Client: My target is a bacterial DUF2288 family protein: MLSGDHAKDWRWRRKPKVFDQEFLHDNENRSSDLASEIDVILWPELARHFAFGRLYVVNRPWTLIEAAHVIKGDDASRLRAAMESGEFRMPTADEAVVWHARRQSFDVLVLDPFVIVSPRD

My starting design is a 67-residue minibinder: DKKEKESLKELKEIYDETIEKYGKNKKNKKIIKKAEKLEKKLEKKGDYEALFYFFYSFMQELKRLNQ

A model of the two together, with the target as the first chain:
């Protein structure tokens, strides 16, 4: 819901406490439904999110569901490690060009303000 | 060819928004002016593959320099 403000800065800060235990229990139930929230999208529809820095690619061995749990759980240590390993990273321009040309399909999950994707084979 | 031009037009709109966003900062003025000249050259040549690459590459570069 928040804008595309400097996402890099807020990702490494402690989140408000509104995501307490009550919210976590609901998220666990909704987490069992996260797979049903995954959709399919083609790269050209992702280009705006790429341009404004809110698009992230989830690479093996991470899955979209695992990434969603880490993000929702505010596990900054795991998220940072995944970014350093490349399991969770922004796309490159070279990737964007290739994916645009082939209209690459992705599994997509919206985690406002983020859009996270995993390339489909 | 018509679909490729339509796809370029859609990407161009996003590119123009990105240029407007970062063009508010004077430090980007020179590099954006250079980018405009390169874009015009590529458009005149009709090199659509180079235009796709240019648009994505420059948007990424602007984001990197300003984030």
């Amino acid at each position: 819901m928040l804008s595309g403000d400097h996402a890099k800065d807020w990702r490494w800060r402690r989140k408000p406490k509104v995501f307490d235990q009550e919210f976590l229990h609901d998220n666990e139930n909704r987490s069992s439904d996260l797979a049903s929230e995954i959709d399919v999208i083609l790269w050209p529809e992702l280009a705006r999110h790429f341009a404004f820095g809110r698009l992230y690619v989830v690479n093996r061995p991470w899955t979209l569901i695992e990434a969603a749990h880490v993000i929702k759980g505010d596990d900054a240590s795991r998220l940072r490690a995944a970014m350093e390993s490349g399991e969770f990273r922004m796309p490159t321009a070279d990737e964007a060009v290739v994916w645009h040309a082939r209209r690459q399909s992705f599994d997509v999950l919206v985690l406002d303000p983020f859009v996270i994707v995993s390339p489909r084979d | 060819d018509k679909k490729e031009k339509e796809s370029l037009k859609e990407l161009k709109e996003i590119y123009d928004e990105t240029i407007e966003k970062y063009g508010k900062n004077k430090k980007n003025k020179k590099i954006i002016k250079k980018a405009e000249k390169l874009e015009k050259k590529l458009e005149k040549k009709g090199d659509y593959e180079a235009l796709f690459y240019f648009f994505y590459s420059f948007m990424q570069e602007l984001k990197r320099l300003n984030q």

How does it sit?

Consultant: All structures and binding effects here are computed predictions, with no experimental measurement behind them. The binder docks through helices 1 and 3. On helix 3, Y56 nestles among target W43, A47, F50, A93, A96, V97 and H100, flanked by binder F52, Y53, M59, Q60 and K63. On helix 1, S7 hydrogen-bonds to target H100, while I14, E17 and K21 lie along target A47, R48 and F52. Note that each chain has its own F52.

Client: What does Q60K do?

Consultant: It is predicted to be damaging. Binder Q60 rests against target T92 and A93 and hydrogen-bonds to the A93 backbone. With lysine, no reliable pose emerges, perhaps because a longer, charged side chain cannot stand in for the amide.

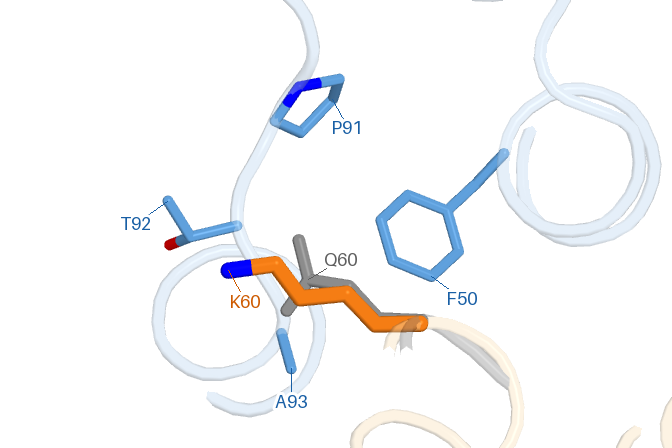
Q60K overlaid on the parent's pose, with the old side chain gray, the new one orange, and target F50, P91, T92 and A93 blue. Throughout, dashed lines are the polar contacts of just the one model drawn; the text follows the consensus of the predictions, so the two can differ.

Client: And E17K, on helix 1?

Consultant: Predicted binding is reduced. E17 forms a salt bridge with target R48 and touches target F52. Lysine would turn that attraction into repulsion, which may explain why the variant cannot be placed with confidence.

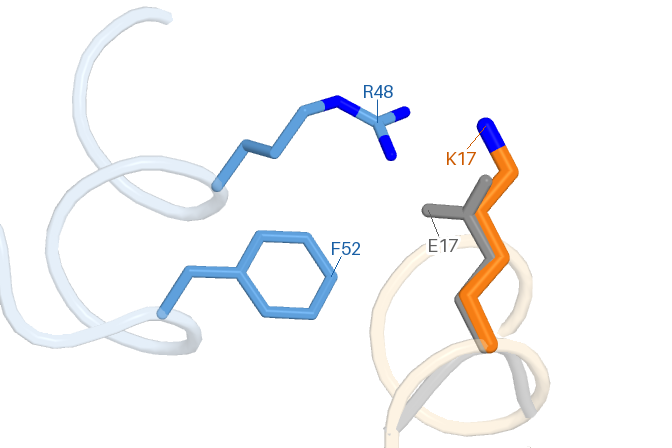
E17K overlaid on the parent's pose, beside target R48 and F52.

Client: What about F52Q in the binder?

Consultant: It ranks far worse. The phenylalanine lies against target H100, and glutamine leaves the docking uncertain. A flexible, polar amide probably replaces that flat ring poorly.

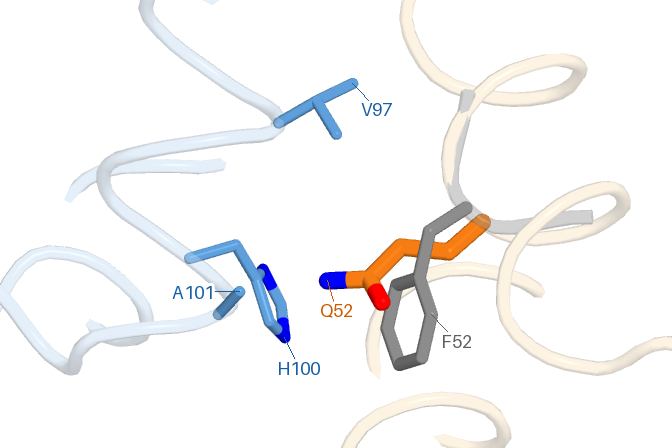
F52Q overlaid on the parent's pose, near target V97, H100 and A101.

Client: How does S57V fare?

Consultant: It is predicted to be tolerated, without a gain, so the parent stays. Serine and valine alike only graze target A93 from helix 3, apparently leaving the added hydrophobic surface little to cover.

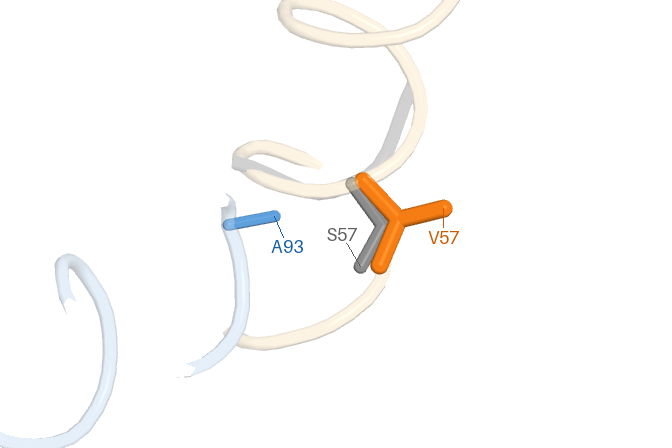
S57V beside target A93.

Client: What happens with E17N?

Consultant: This mutation is expected to hurt. Neutral asparagine cannot keep the salt bridge to target R48, and the pose becomes unreliable. That suggests losing the acid is costly even without adding a positive charge.

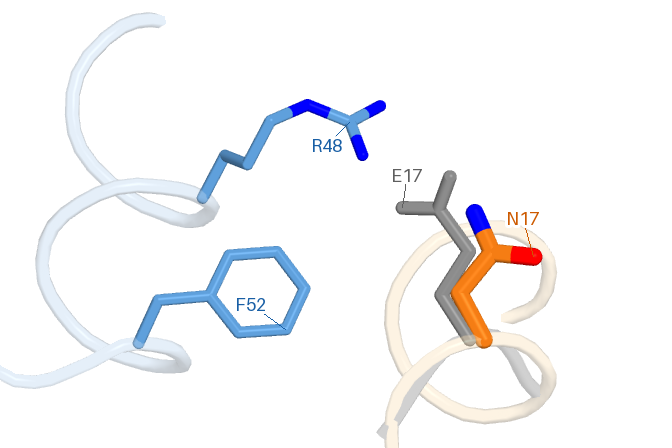
E17N overlaid on the parent's pose, with target R48 and F52.

Client: And Y56F?

Consultant: The variant ranks worse than the parent. Y56 hydrogen-bonds to target W43 and H100, and phenylalanine lacks its hydroxyl. That loss may matter in this parent, but there is no dependable pose to confirm the cause.

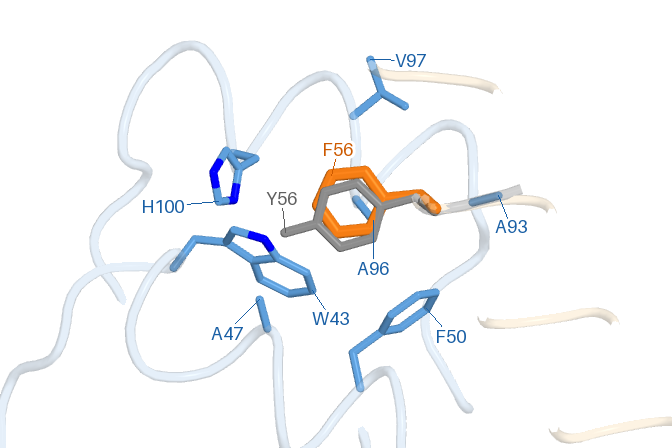
Y56F among target W43, F50, V97 and H100.

Client: What does K63N do?

Consultant: Predicted binding is greatly improved, and this variant becomes the parent. K63 hydrogen-bonds to the backbone of target F50; asparagine instead bonds to the backbone of target F52 and packs against that residue. The shorter, neutral side chain seems to fit better, although binder Q60 loses its packing against target A93.

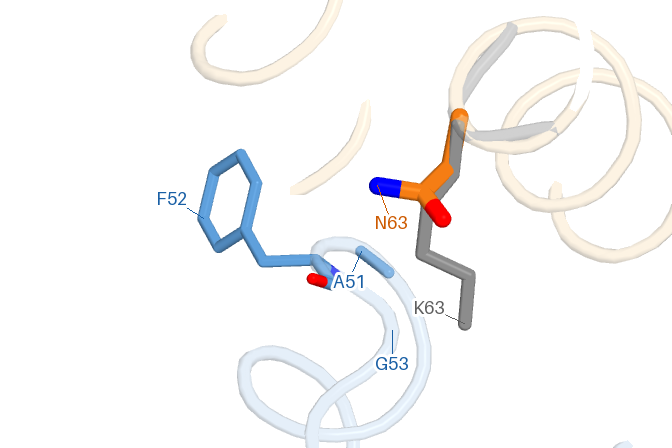
K63N near target A51, F52 and G53, with the old binder overlaid on the new pose.

Client: And N63A from there?

Consultant: It is predicted to be advantageous and is carried forward. Alanine gives up the backbone hydrogen bond and only brushes target A51, F52 and G53, while binder Q60 gains contact with target T92. Small size may matter more here than the bond.

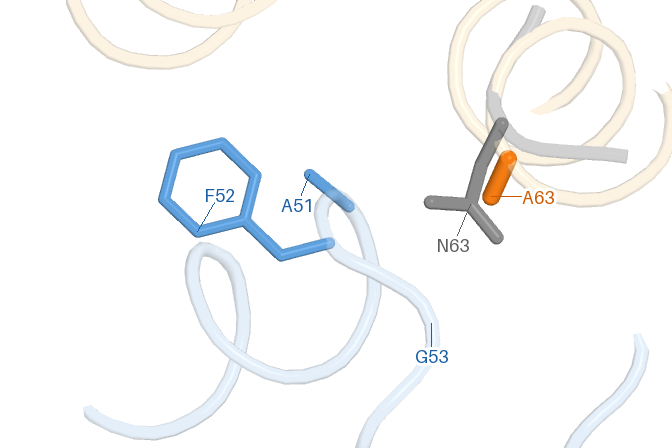
N63A beside target A51, F52 and G53.

Client: How about E10R, on helix 1?

Consultant: That is expected to hurt badly. In the current parent, E10 hydrogen-bonds to target H100 and forms a salt bridge with target R103. The variant has no trustworthy pose, plausibly because arginine would face another arginine.

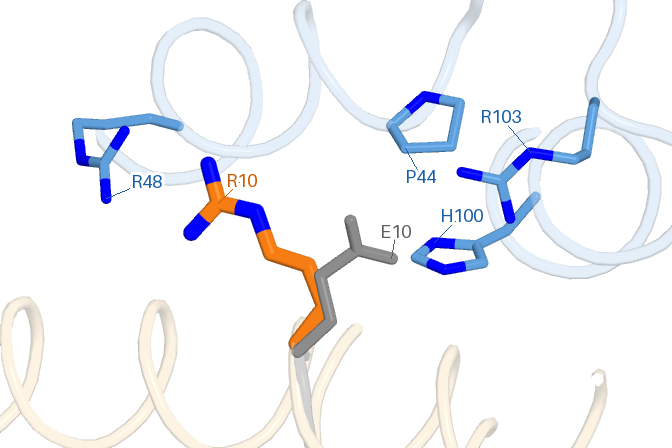
E10R overlaid on the parent's pose, near target P44, R48, H100 and R103.

Client: What does Y56F do in this parent?

Consultant: Here it is expected to help, and it is kept. The ring loses the hydrogen bonds to target W43 and H100 and the contact with A47, but retains its other packing. Elsewhere, binder S7 gains hydrogen bonding to target H100 and binder Y22 meets target F52, while Q60 lets go of target T92 and the A93 backbone. This parent differs from the start only at position 63, so the effect of Y56F appears to depend on that residue, perhaps through how helix 3 settles.

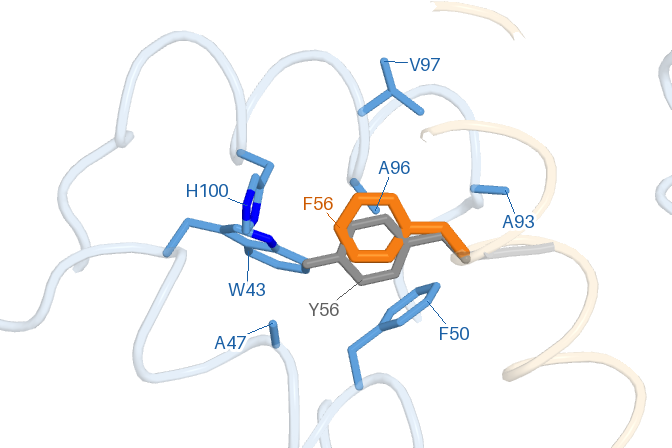
Y56F among target W43, F50, V97 and H100, with the old binder overlaid on the new pose.

Client: And Y53K, on helix 3?

Consultant: Predicted binding is essentially unchanged, so Y53 stays. Lysine keeps the tyrosine's contacts with target A93, D94 and V97 and adds a salt bridge to D94. The cost of taking water away from the charges may offset their attraction.

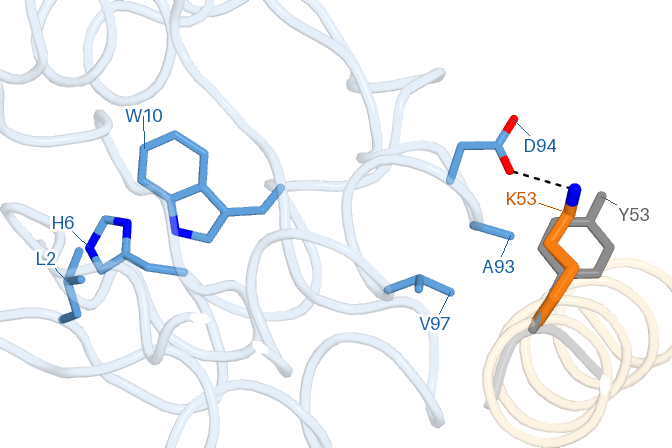
Y53K with target residues including A93, D94 and V97.

Client: What about E17R?

Consultant: It is predicted to be severely damaging. The salt bridge to target R48 is no longer possible, and no convincing pose remains. Together with lysine and asparagine, this points to a preference for negative charge here.

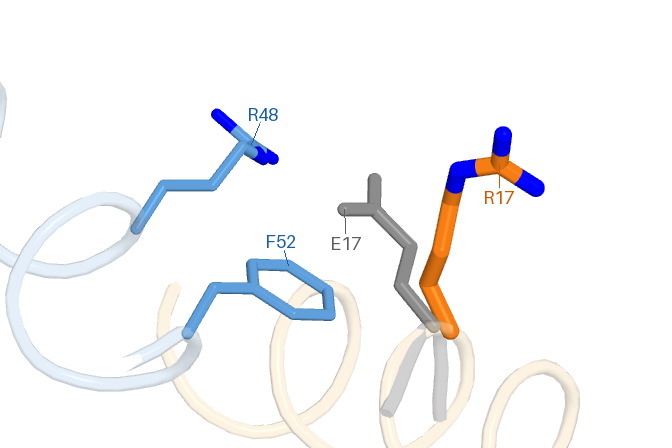
E17R overlaid on the parent's pose, beside target R48 and F52.

Client: How does A63V compare?

Consultant: It ranks far worse. Alanine in this parent sits against target F52, whereas valine meets target G53 and the binder shifts. A side chain that branches so near the backbone may be too bulky for this close approach.

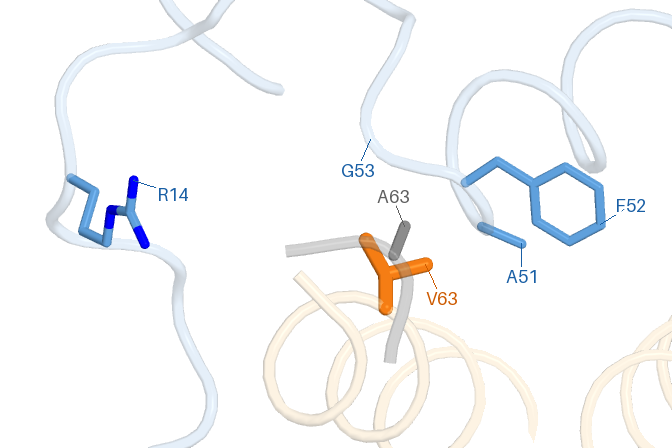
A63V near target R14, A51, F52 and G53.

Client: And E61A, on helix 3?

Consultant: Predicted binding is reduced. Neither side chain touches the target consistently, yet binder Y22 loses contact with target F52, and binder F52 with target H100. The effect looks indirect, and contacts at position 61 do not explain it.

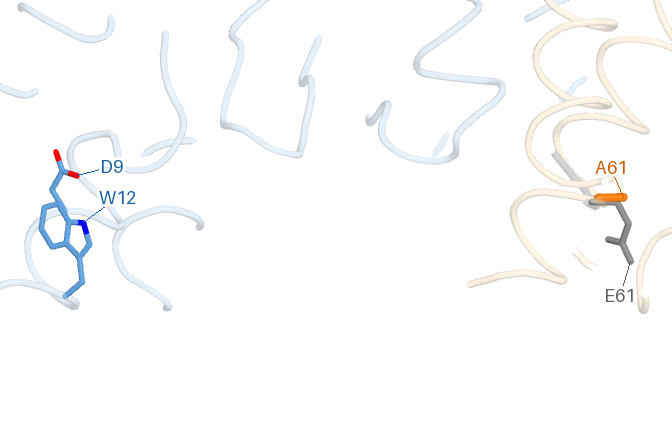
E61A with target D9 and W12.

Client: What does I14E do?

Consultant: It is expected to hurt a great deal. I14 packs against target A47 and R48, and with glutamate the binder has no reliable placement. Despite the nearby arginine, this spot probably needs nonpolar packing and penalizes a partly buried charge.

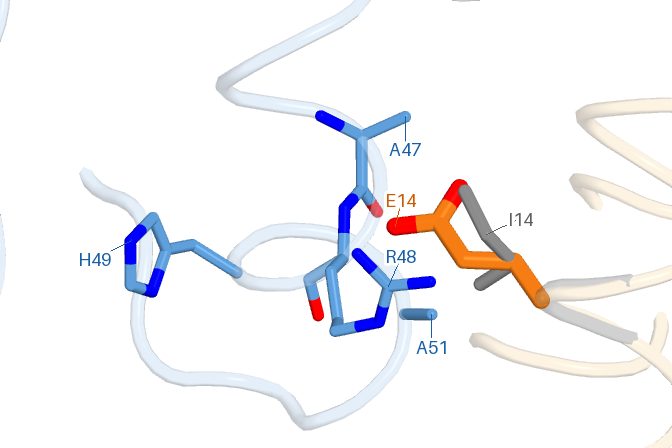
I14E overlaid on the parent's pose, by target A47, R48, H49 and A51.

Client: And F52Y in the binder?

Consultant: Predicted binding is sharply reduced. Phenylalanine touches target V97 and H100, but tyrosine keeps only V97. Binder E10 gains a hydrogen bond to target H100, while binder Y22 loses target F52. The extra hydroxyl may keep the ring from seating against the histidine.

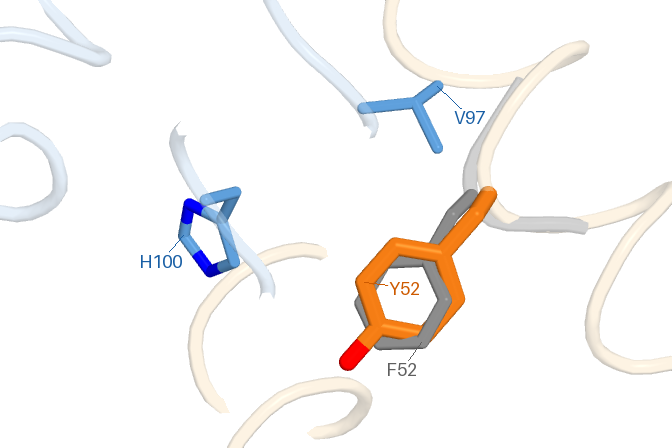
F52Y beside target V97 and H100.

Client: What about K21E?

Consultant: It is predicted to be tolerated, ranking about level with the parent, and is not kept. Either side chain leans on target F52, though the pose moves and binder T18 gains contact with target A51. The carbon stretch of the side chain probably matters more than its charge.

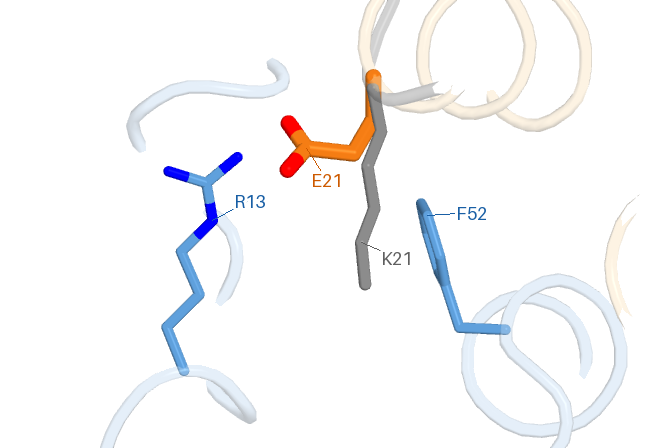
K21E near target R13 and F52, with the old binder overlaid on the new pose.

Client: Which design is best overall?

Consultant: The one carrying Y56F and K63A, the latter reached through asparagine. It ranks far better than the start and has a confidently predicted interface: DKKEKESLKELKEIYDETIEKYGKNKKNKKIIKKAEKLEKKLEKKGDYEALFYFFFSFMQELARLNQ

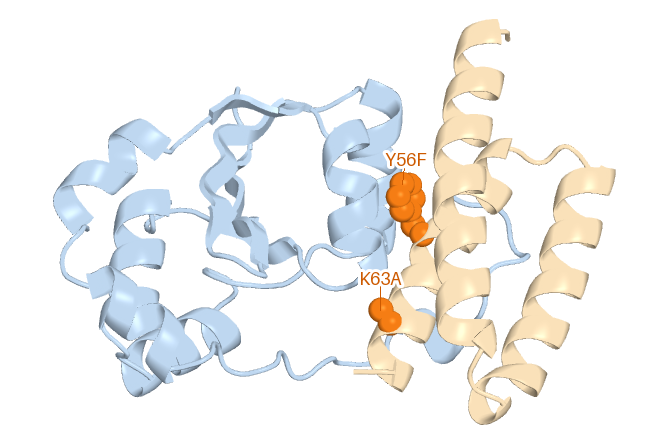
The whole final complex, with the target pale blue, the binder pale orange, and the side chains changed by Y56F and K63A as orange spheres.

Client: So what does this target want from a binder?

Consultant: The predictions favor an aromatic ring at binder position 56, packed among target W43, F50, A93, A96, V97 and H100. Phenylalanine is preferred there with alanine at 63, but tyrosine with lysine at 63. Alanine is the best residue tried at 63, close against target F52.

Around that core, they favor phenylalanine at 52 against target V97 and H100, nonpolar isoleucine at 14 against target A47 and R48, and glutamates at 10 and 17 facing target R103 and R48. Binder Q60 and E61 are worth keeping, while positions 21, 53 and 57 accept the substitutions tried.

They argue against positive charge at binder positions 10, 17 or 60, losing the acid at 17, adding one at 14, polar groups at 52, and branched bulk like valine at 63.